Tuning an antibody Fv against HypA

The target is hydrogenase nickel incorporation protein HypA, from the Terrabacteria group: MHEAGLARDLISKAEDLAIADGARRVTAVTVRIGALANVTGEHLREHFAEEAKGTLAEGAVVEVVQGPDGEGALSDPYSMDLLLVGIEVEEGG

The starting antibody Fv is: VH: QVQLQQPGTELVKPGASVKLSCKASGYFSKGILIHWVKQRPGQGLEWIGHILPYNGNTNYNEKFKRMATLTVDKSSSTAYMQLSSLTSEDSAVYYCARSRIYSPRGFKYWGQGTSVTVSS VL: EIQMTQTTSSLSASLGDRVTISCRASQDIIQFLNWYQQKPDGTVKLLIYYAVLLKSGVPSRFSGSGSGTDYSLTISNLEQEDIATYFCQQDFPLPYTFGGGTKLEIK

Here is the predicted structure of the unmutated complex.
Amino acid sequence: MHEAGLARDLISKAEDLAIADGARRVTAVTVRIGALANVTGEHLREHFAEEAKGTLAEGAVVEVVQGPDGEGALSDPYSMDLLLVGIEVEEGG
Amino acid sequence: QVQLQQPGTELVKPGASVKLSCKASGYFSKGILIHWVKQRPGQGLEWIGHILPYNGNTNYNEKFKRMATLTVDKSSSTAYMQLSSLTSEDSAVYYCARSRIYSPRGFKYWGQGTSVTVSS
Amino acid sequence: EIQMTQTTSSLSASLGDRVTISCRASQDIIQFLNWYQQKPDGTVKLLIYYAVLLKSGVPSRFSGSGSGTDYSLTISNLEQEDIATYFCQQDFPLPYTFGGGTKLEIK
Repeated sequence: MHEAGLARDLISKAEDLAIADGARRVTAVTVRIGALANVTGEHLREHFAEEAKGTLAEGAVVEVVQGPDGEGALSDPYSMDLLLVGIEVEEGG
Repeated sequence: QVQLQQPGTELVKPGASVKLSCKASGYFSKGILIHWVKQRPGQGLEWIGHILPYNGNTNYNEKFKRMATLTVDKSSSTAYMQLSSLTSEDSAVYYCARSRIYSPRGFKYWGQGTSVTVSS
Repeated sequence: EIQMTQTTSSLSASLGDRVTISCRASQDIIQFLNWYQQKPDGTVKLLIYYAVLLKSGVPSRFSGSGSGTDYSLTISNLEQEDIATYFCQQDFPLPYTFGGGTKLEIK
């Protein structure tokens, strides 16, 4: 599935950043969804929750920010992309 | 919860140096950044620079690079900013603030600020 | 470096009003935009990060919007405790830069 593959890719990137941070758990990911990326936040969250089982990102909240739509989508350099713009990790560990 | 503690005031003579402290209530994890921000009376906020306490790496706003030096003491969970060769234009409130290196989540926690007054 | 402009330096409004504070970046910052509240006593708090996301514990009457170069902070149902100066800040390229601030007063 398209969304399952996107979720796995996000989780892999989030795990890499958490390891670089020295953390053992990802508690949130922040994702910007381009208007032309053909993905809804709701579907992404569903696939993320399933694909994150057994990973450092298990149970992480997916925070979604929508990129501009309509005419704004045409001038957005990332309108076709799903961007991992940040993560939150467990404090104190 | 994270707290950043700063002393309230510092009085300094022109030409002198001052070392401002920012004590965190917890230890510095690997991805934590400590920022320093200047605000002159009636003025906006200026980012001075940040330090990654884990390894001591710094980035400075070029405007402040020649007068500000950021350090940390990991054992006391305290970040420091030394300001040298002070003039009256350096009279300001200096805040420390905390963010994470891999997150665009802004400066999530702020100290109360230290008011520095430079006068003869 | 990126210039952040808040064209309204002060604003008066009544309790219960809805107010909007604007911020413009000199180039596209792809929503890497934060909003801070500075109370009269100097206390600074993060309200909004990544243009639209509300920090935990911030009242839901605060919201952020925008993309590209144009961003806004909206406060609905204005309360006495909202007397403060509001700053936008970009955190895309170094050096990080702040808008000049918008002082909000209750008439």

The site spans a strand surface carrying hydrophobic V65 and V85, basic R32 and acidic E63, E88 and E91, along with a helix bearing L17, A20 and D21. Target residues have no prefix, while H: and L: mark the binder's heavy and light chains, numbered sequentially rather than by an antibody scheme. Every structure and binding effect here is computed rather than measured. Each variant is built on the parent, the best design so far, and compared with it.

What happens when H:S103->D is combined with L:Y50->K?

Result: Predicted affinity decreases sharply. In the parent, L:Y50 of CDR-L2 rests against R32, V65 and V85, while H:S103 only grazes G86 and I87. The variant cannot be placed reliably. Lysine plausibly sacrifices aromatic packing and brings a like charge near R32, though the aspartate may contribute too.

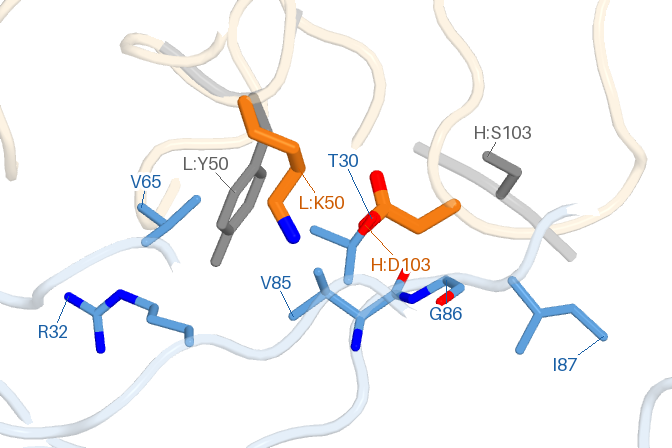
L:Y50->K and H:S103->D are overlaid on the parent's pose near R32, V65, V85 and G86, with old side chains gray, new ones orange and target residues blue. The close-ups each come from a single predicted structure, whose polar contacts are dashed; the text follows the consensus of the predictions, so the two can differ.

How does H:Y27->W with L:Q31->L fare?

Result: The pair underperforms badly in silico and yields no dependable pose. The parent's H:Y27 hydrogen-bonds to the G92 backbone, and L:Q31 to R32 and the Q66 backbone. Leucine's side chain cannot make such bonds and tryptophan lacks tyrosine's hydroxyl, so either could be responsible.

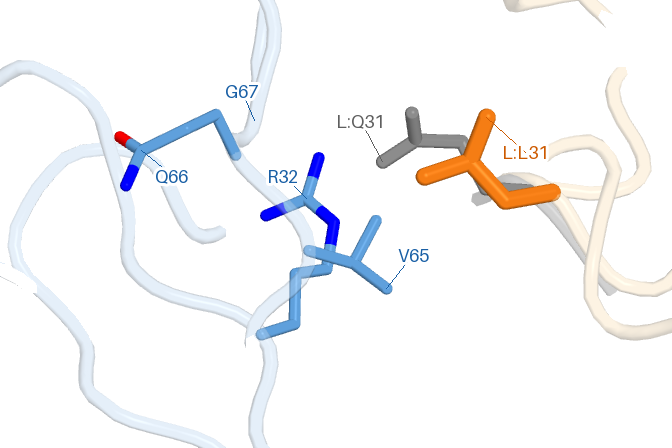
L:Q31->L is shown with R32, V65, Q66 and G67.

What follows from H:Y27->R and H:I32->S?

Result: These CDR-H1 substitutions are predicted to destabilize the complex. They replace the tyrosine that bonds to G92 and an isoleucine that only brushes E91. The new arrangement is uncertain, but losing that bond or changing the loop's shape could account for the decline.

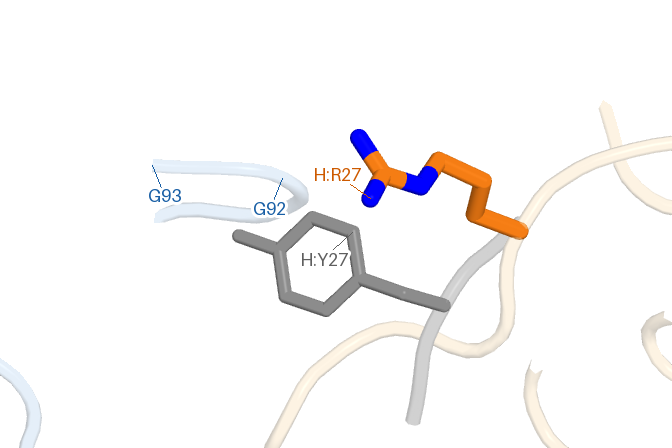
H:Y27->R is shown near G92 and G93.

What does H:R98->N do by itself?

Result: Predicted affinity decreases steeply. H:R98 in CDR-H3 forms a salt bridge with E91, and with asparagine there no convincing pose emerges. Asparagine is shorter and neutral, which suggests that the position needs arginine's reach, its charge or both.

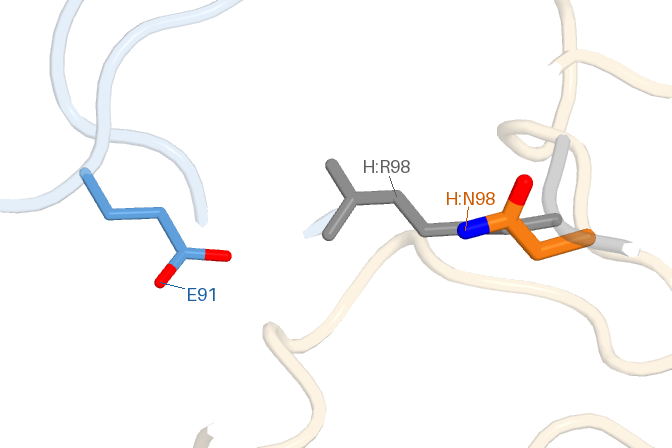
H:R98->N is shown with E91.

How do H:R100->N and H:R105->L affect the complex?

Result: They are predicted to destabilize it severely, leaving its geometry unresolved. In the parent, H:R100 forms salt bridges with D21 and E91, while H:R105 pairs with E63 and E88 and hydrogen-bonds to T30. Neutral replacements probably leave this acidic surface poorly matched, although their separate costs are unknown.

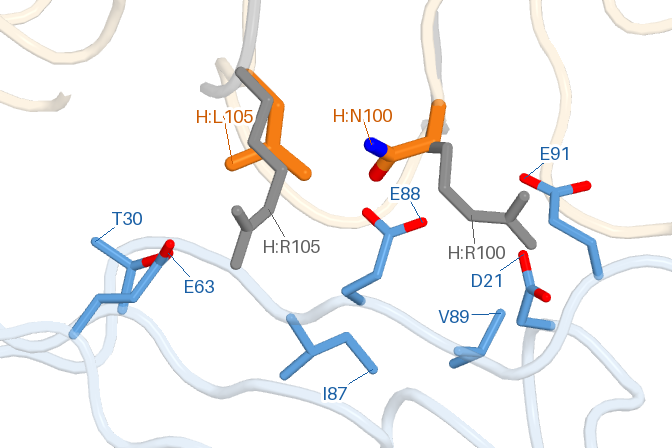
H:R100->N and H:R105->L are overlaid on the parent's pose beside D21, T30, E63, E88 and E91.

What about H:R98->N together with H:R105->Y?

Result: This variant underperforms by a wide margin in silico and has no trustworthy pose. It gives up arginines that pair with E91, E63 and E88. Since H:R98->N is already very costly alone, the outcome says little about the tyrosine.

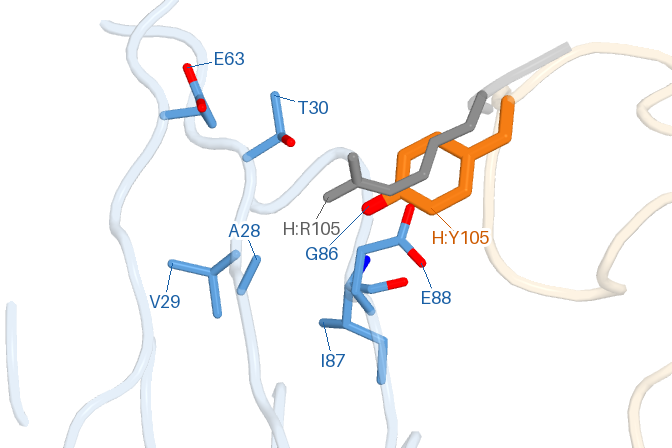
H:R105->Y is shown with T30, E63 and E88.

What is the effect of L:Q31->V?

Result: There is a large decrease in predicted affinity. The CDR-L1 glutamine reaches R32 and the Q66 backbone, whereas the valine variant cannot be positioned with confidence. A short, branched, nonpolar side chain probably cannot replace those hydrogen bonds with anything useful.

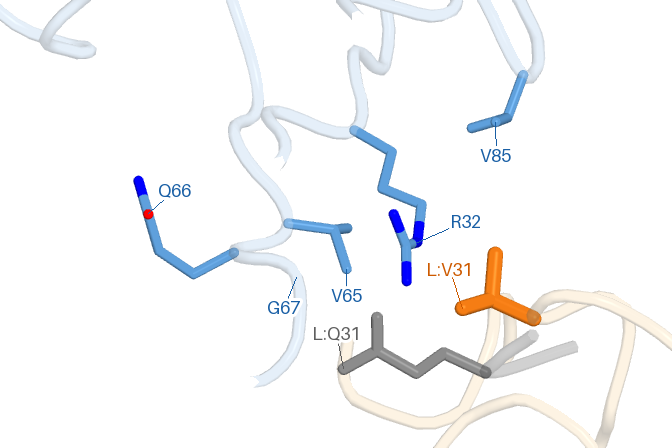
L:Q31->V is shown among R32, V65, Q66 and V85.

How does H:Y102->H with H:K108->Q compare with the parent?

Result: Predicted affinity increases greatly, and this variant becomes the parent. H:Y102 lies against L17, A20 and D21. Histidine keeps the L17 contact and the backbone-to-backbone hydrogen bond with I87, and adds a hydrogen bond to D21. H:Q108 scarcely reaches E88, the lysine's salt-bridge partner, but H:S103 now hydrogen-bonds to it. Meanwhile D21 loses its bond to the H:G31 backbone and its salt bridge with H:R100. The smaller ring may let CDR-H3 settle more favorably, but neither substitution can be credited alone.

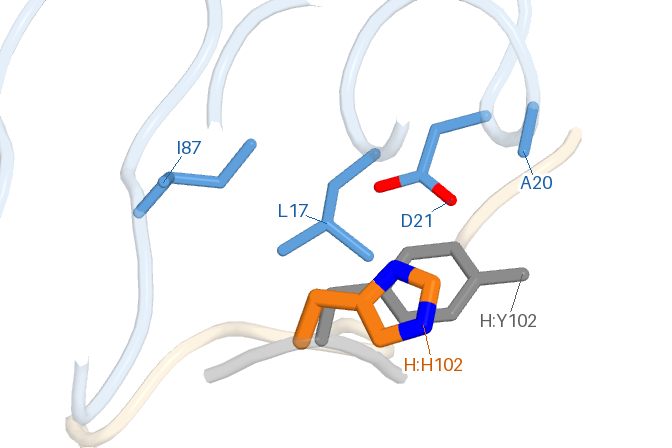
H:Y102->H is shown with L17, A20, D21 and I87.

What does L:F32->H change?

Result: It is predicted to stabilize the complex and is carried forward into the new parent. The CDR-L1 phenylalanine sits against V85, while the smaller, more polar histidine hardly meets it. The contacts do not explain the gain.

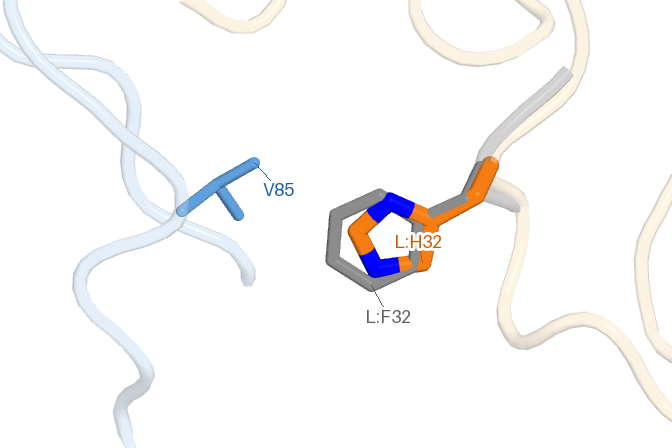
L:F32->H is shown beside V85.

What happens with H:K30->T and L:Y49->G?

Result: The variant underperforms in silico. Threonine stays against D21 but loses the hydrogen bond that H:K30 makes to the A20 backbone in this parent. Glycine removes the framework tyrosine's packing and hydrogen bond with E63. Elsewhere, L:L53 shifts from E63 to T30, L:I30 leaves R32, and H:R100 regains its salt bridge with D21. The losses apparently outweigh the gains, with either substitution a possible cause.

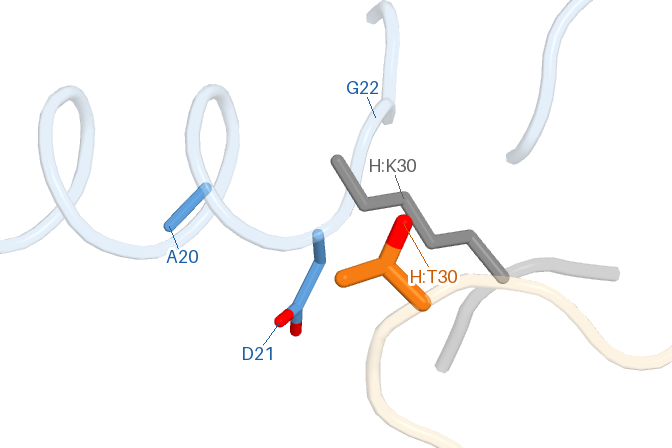
H:K30->T is shown near A20, D21 and G22.

How does L:Q31->F fare?

Result: Predicted affinity decreases. The ring lies across R32, V65, G67 and P68 in place of glutamine's hydrogen bonds to R32 and Q66. L:Y50 switches from packing against R32 to hydrogen-bonding with it, while L:I30 loses R32 and L:S67 loses P68. The added nonpolar contact seems not to repay the lost bonds and disturbed neighbors.

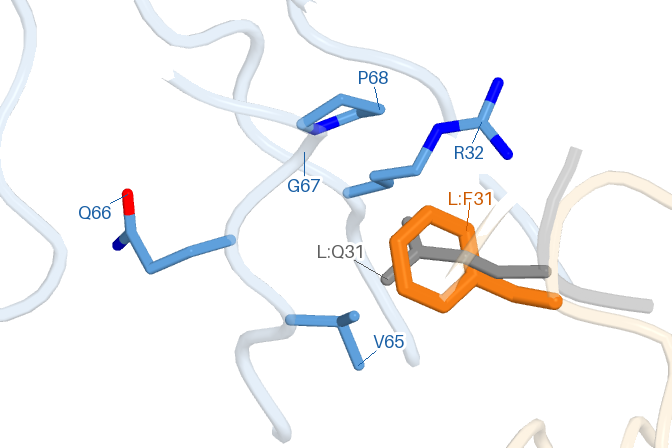
L:Q31->F is shown with R32, V65, Q66, G67 and P68.

What comes of pairing H:I32->T with H:R105->Y?

Result: The pair is predicted to destabilize the complex strongly, and no reliable pose is found. H:I32 is marginal to E91, whereas H:R105 forms salt bridges with E63 and E88. Losing that charge is the likelier cause, although a structural role for the isoleucine cannot be excluded.

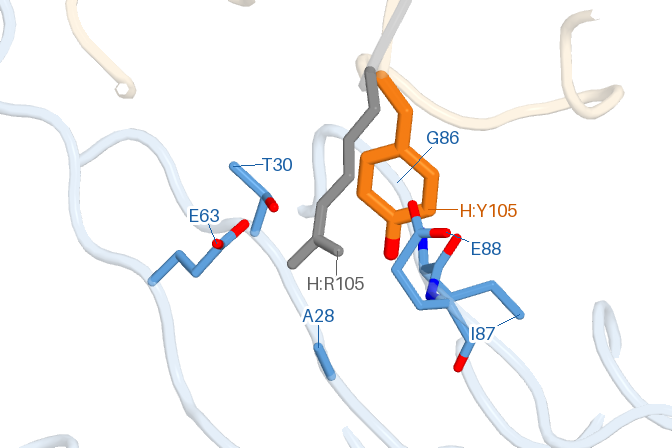
H:R105->Y is overlaid on the parent's pose near T30, E63 and E88.

What if H:I101->K accompanies L:Q31->F?

Result: Predicted affinity is essentially unchanged, and the parent stays. Phenylalanine again trades hydrogen bonds for packing, while L:I30 loses R32 and Y78 and L:S67 loses P68. Because L:Q31->F alone underperforms on this same parent, the lysine appears to compensate. Like isoleucine, it only skims D21, so longer-range attraction to the acidic surface is a possible reason.

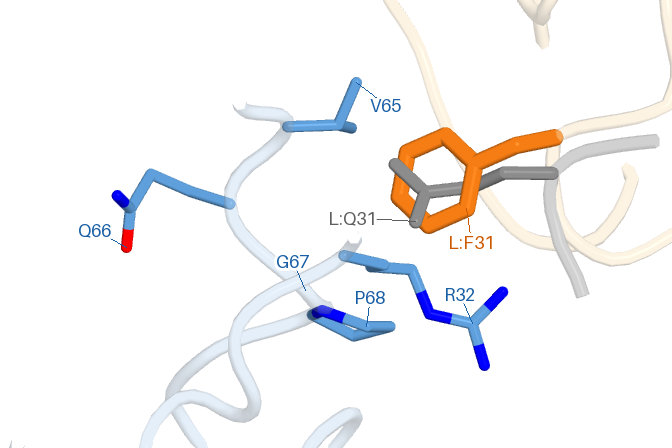
L:Q31->F is shown amid R32, V65, Q66, G67 and P68.

How do H:S29->N and L:Q31->R perform together?

Result: In silico they underperform heavily, with no well-defined pose. The parent's H:S29 hydrogen-bonds to E91, and L:Q31 to R32 and Q66. Arginine might repel R32, and asparagine might fit poorly in the serine's place, but the effects cannot be separated.

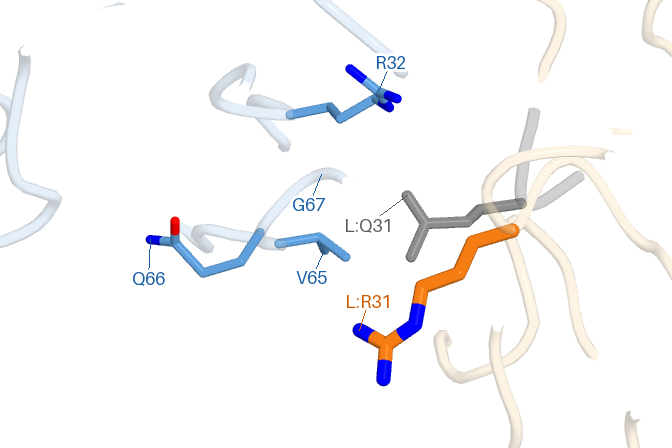
L:Q31->R is shown with R32, V65, Q66 and G67.

What is the effect of H:R100->Y plus L:Y50->E?

Result: Predicted affinity decreases greatly, and the binder's placement becomes uncertain. H:R100 ordinarily lies along V89 and forms a salt bridge with E91, which tyrosine cannot reproduce. Glutamate could in principle pair with R32, but is a poor match for V65 and V85, which L:Y50 covers. Both changes may contribute.

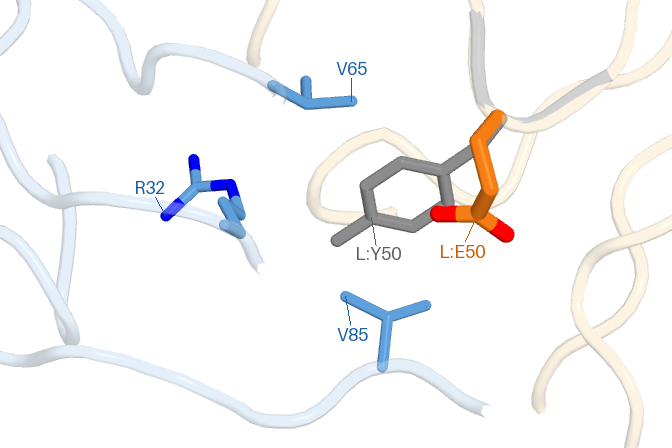
L:Y50->E is overlaid on the parent's pose beside R32, V65 and V85.

What follows from H:K30->R and H:I101->R?

Result: The variant outperforms the parent in silico and replaces it. H:R101 forms a salt bridge with D21, which isoleucine hardly reaches. H:R30 still rests on D21 but lacks the lysine's bond to A20, and H:H102 gives up its hydrogen bond to D21. The new salt bridge is a plausible source of the gain, consistent with the apparent benefit of lysine at H:101, though neither arginine is tested alone.

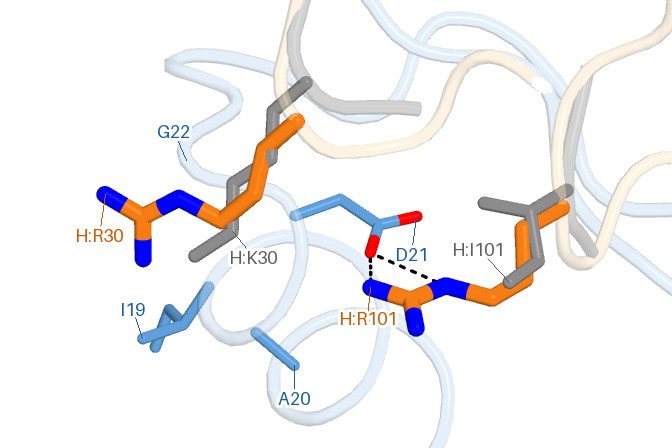
H:K30->R and H:I101->R are shown with I19, A20, D21 and G22.

What does L:Y50->W do?

Result: It is predicted to destabilize the complex greatly. Tryptophan covers R32, V65 and V85 as tyrosine does, but the heavy chain's contacts change. H:H102 loses its backbone bond with I87, and H:S29 and H:R100 no longer pack against E91, although H:S103 gains contact with G86. The bulkier ring may nudge the binder out of its preferred position.

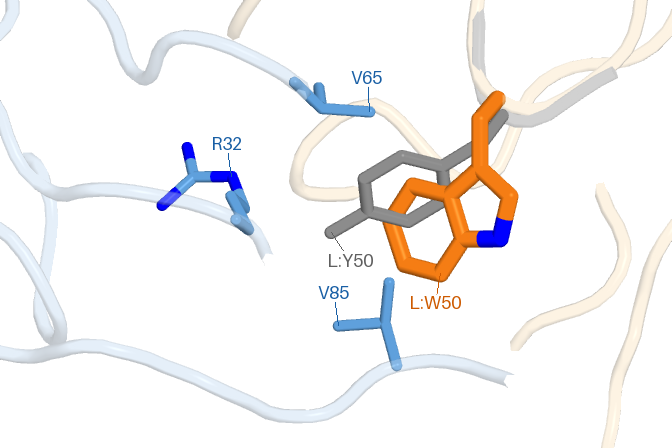
L:Y50->W is shown with R32, V65 and V85.

The best design overall carries H:K30->R, H:I101->R, H:Y102->H, H:K108->Q and L:F32->H. Its interface is modelled with confidence, and its predicted affinity is far above that of the starting design. Its sequence is: VH: QVQLQQPGTELVKPGASVKLSCKASGYFSRGILIHWVKQRPGQGLEWIGHILPYNGNTNYNEKFKRMATLTVDKSSSTAYMQLSSLTSEDSAVYYCARSRRHSPRGFQYWGQGTSVTVSS VL: EIQMTQTTSSLSASLGDRVTISCRASQDIIQHLNWYQQKPDGTVKLLIYYAVLLKSGVPSRFSGSGSGTDYSLTISNLEQEDIATYFCQQDFPLPYTFGGGTKLEIK

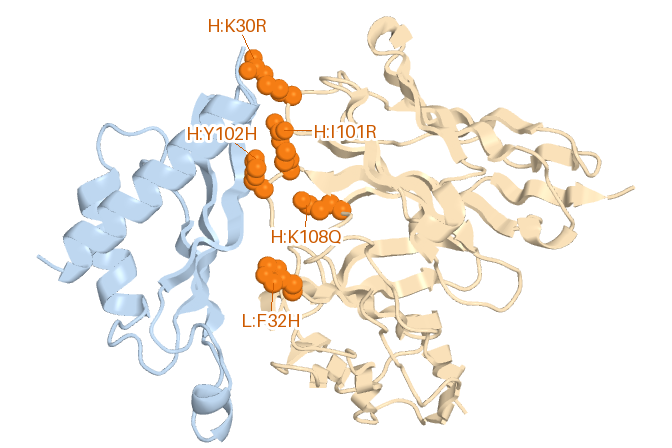
The whole final complex is shown with the target pale blue, the binder pale orange and side chains that differ from the start as orange spheres.

Against this face of HypA, the predictions favor a CDR-H3 with long, positive side chains facing the acidic residues: H:R98 and H:R100 at E91, H:R105 at E63 and E88, and H:R101 at D21. The evidence is most direct for H:R98, the only one changed alone. Placement seems to matter more than total charge, since the H:K108 salt bridge disappears in a much improved variant. That variant also puts histidine at H:102, where it packs against L17 and preserves the backbone bond to I87.

On the light chain, the predictions favor tyrosine at L:50 over R32, V65 and V85, glutamine at L:31 for hydrogen bonding to R32, and histidine over phenylalanine at L:32. Keeping L:Y49 against E63 also seems prudent. They argue against neutralizing the CDR-H3 arginines, making L:31 nonpolar or enlarging the ring at L:50, and, from paired substitutions only, against arginine at L:31 or a charge of either sign at L:50.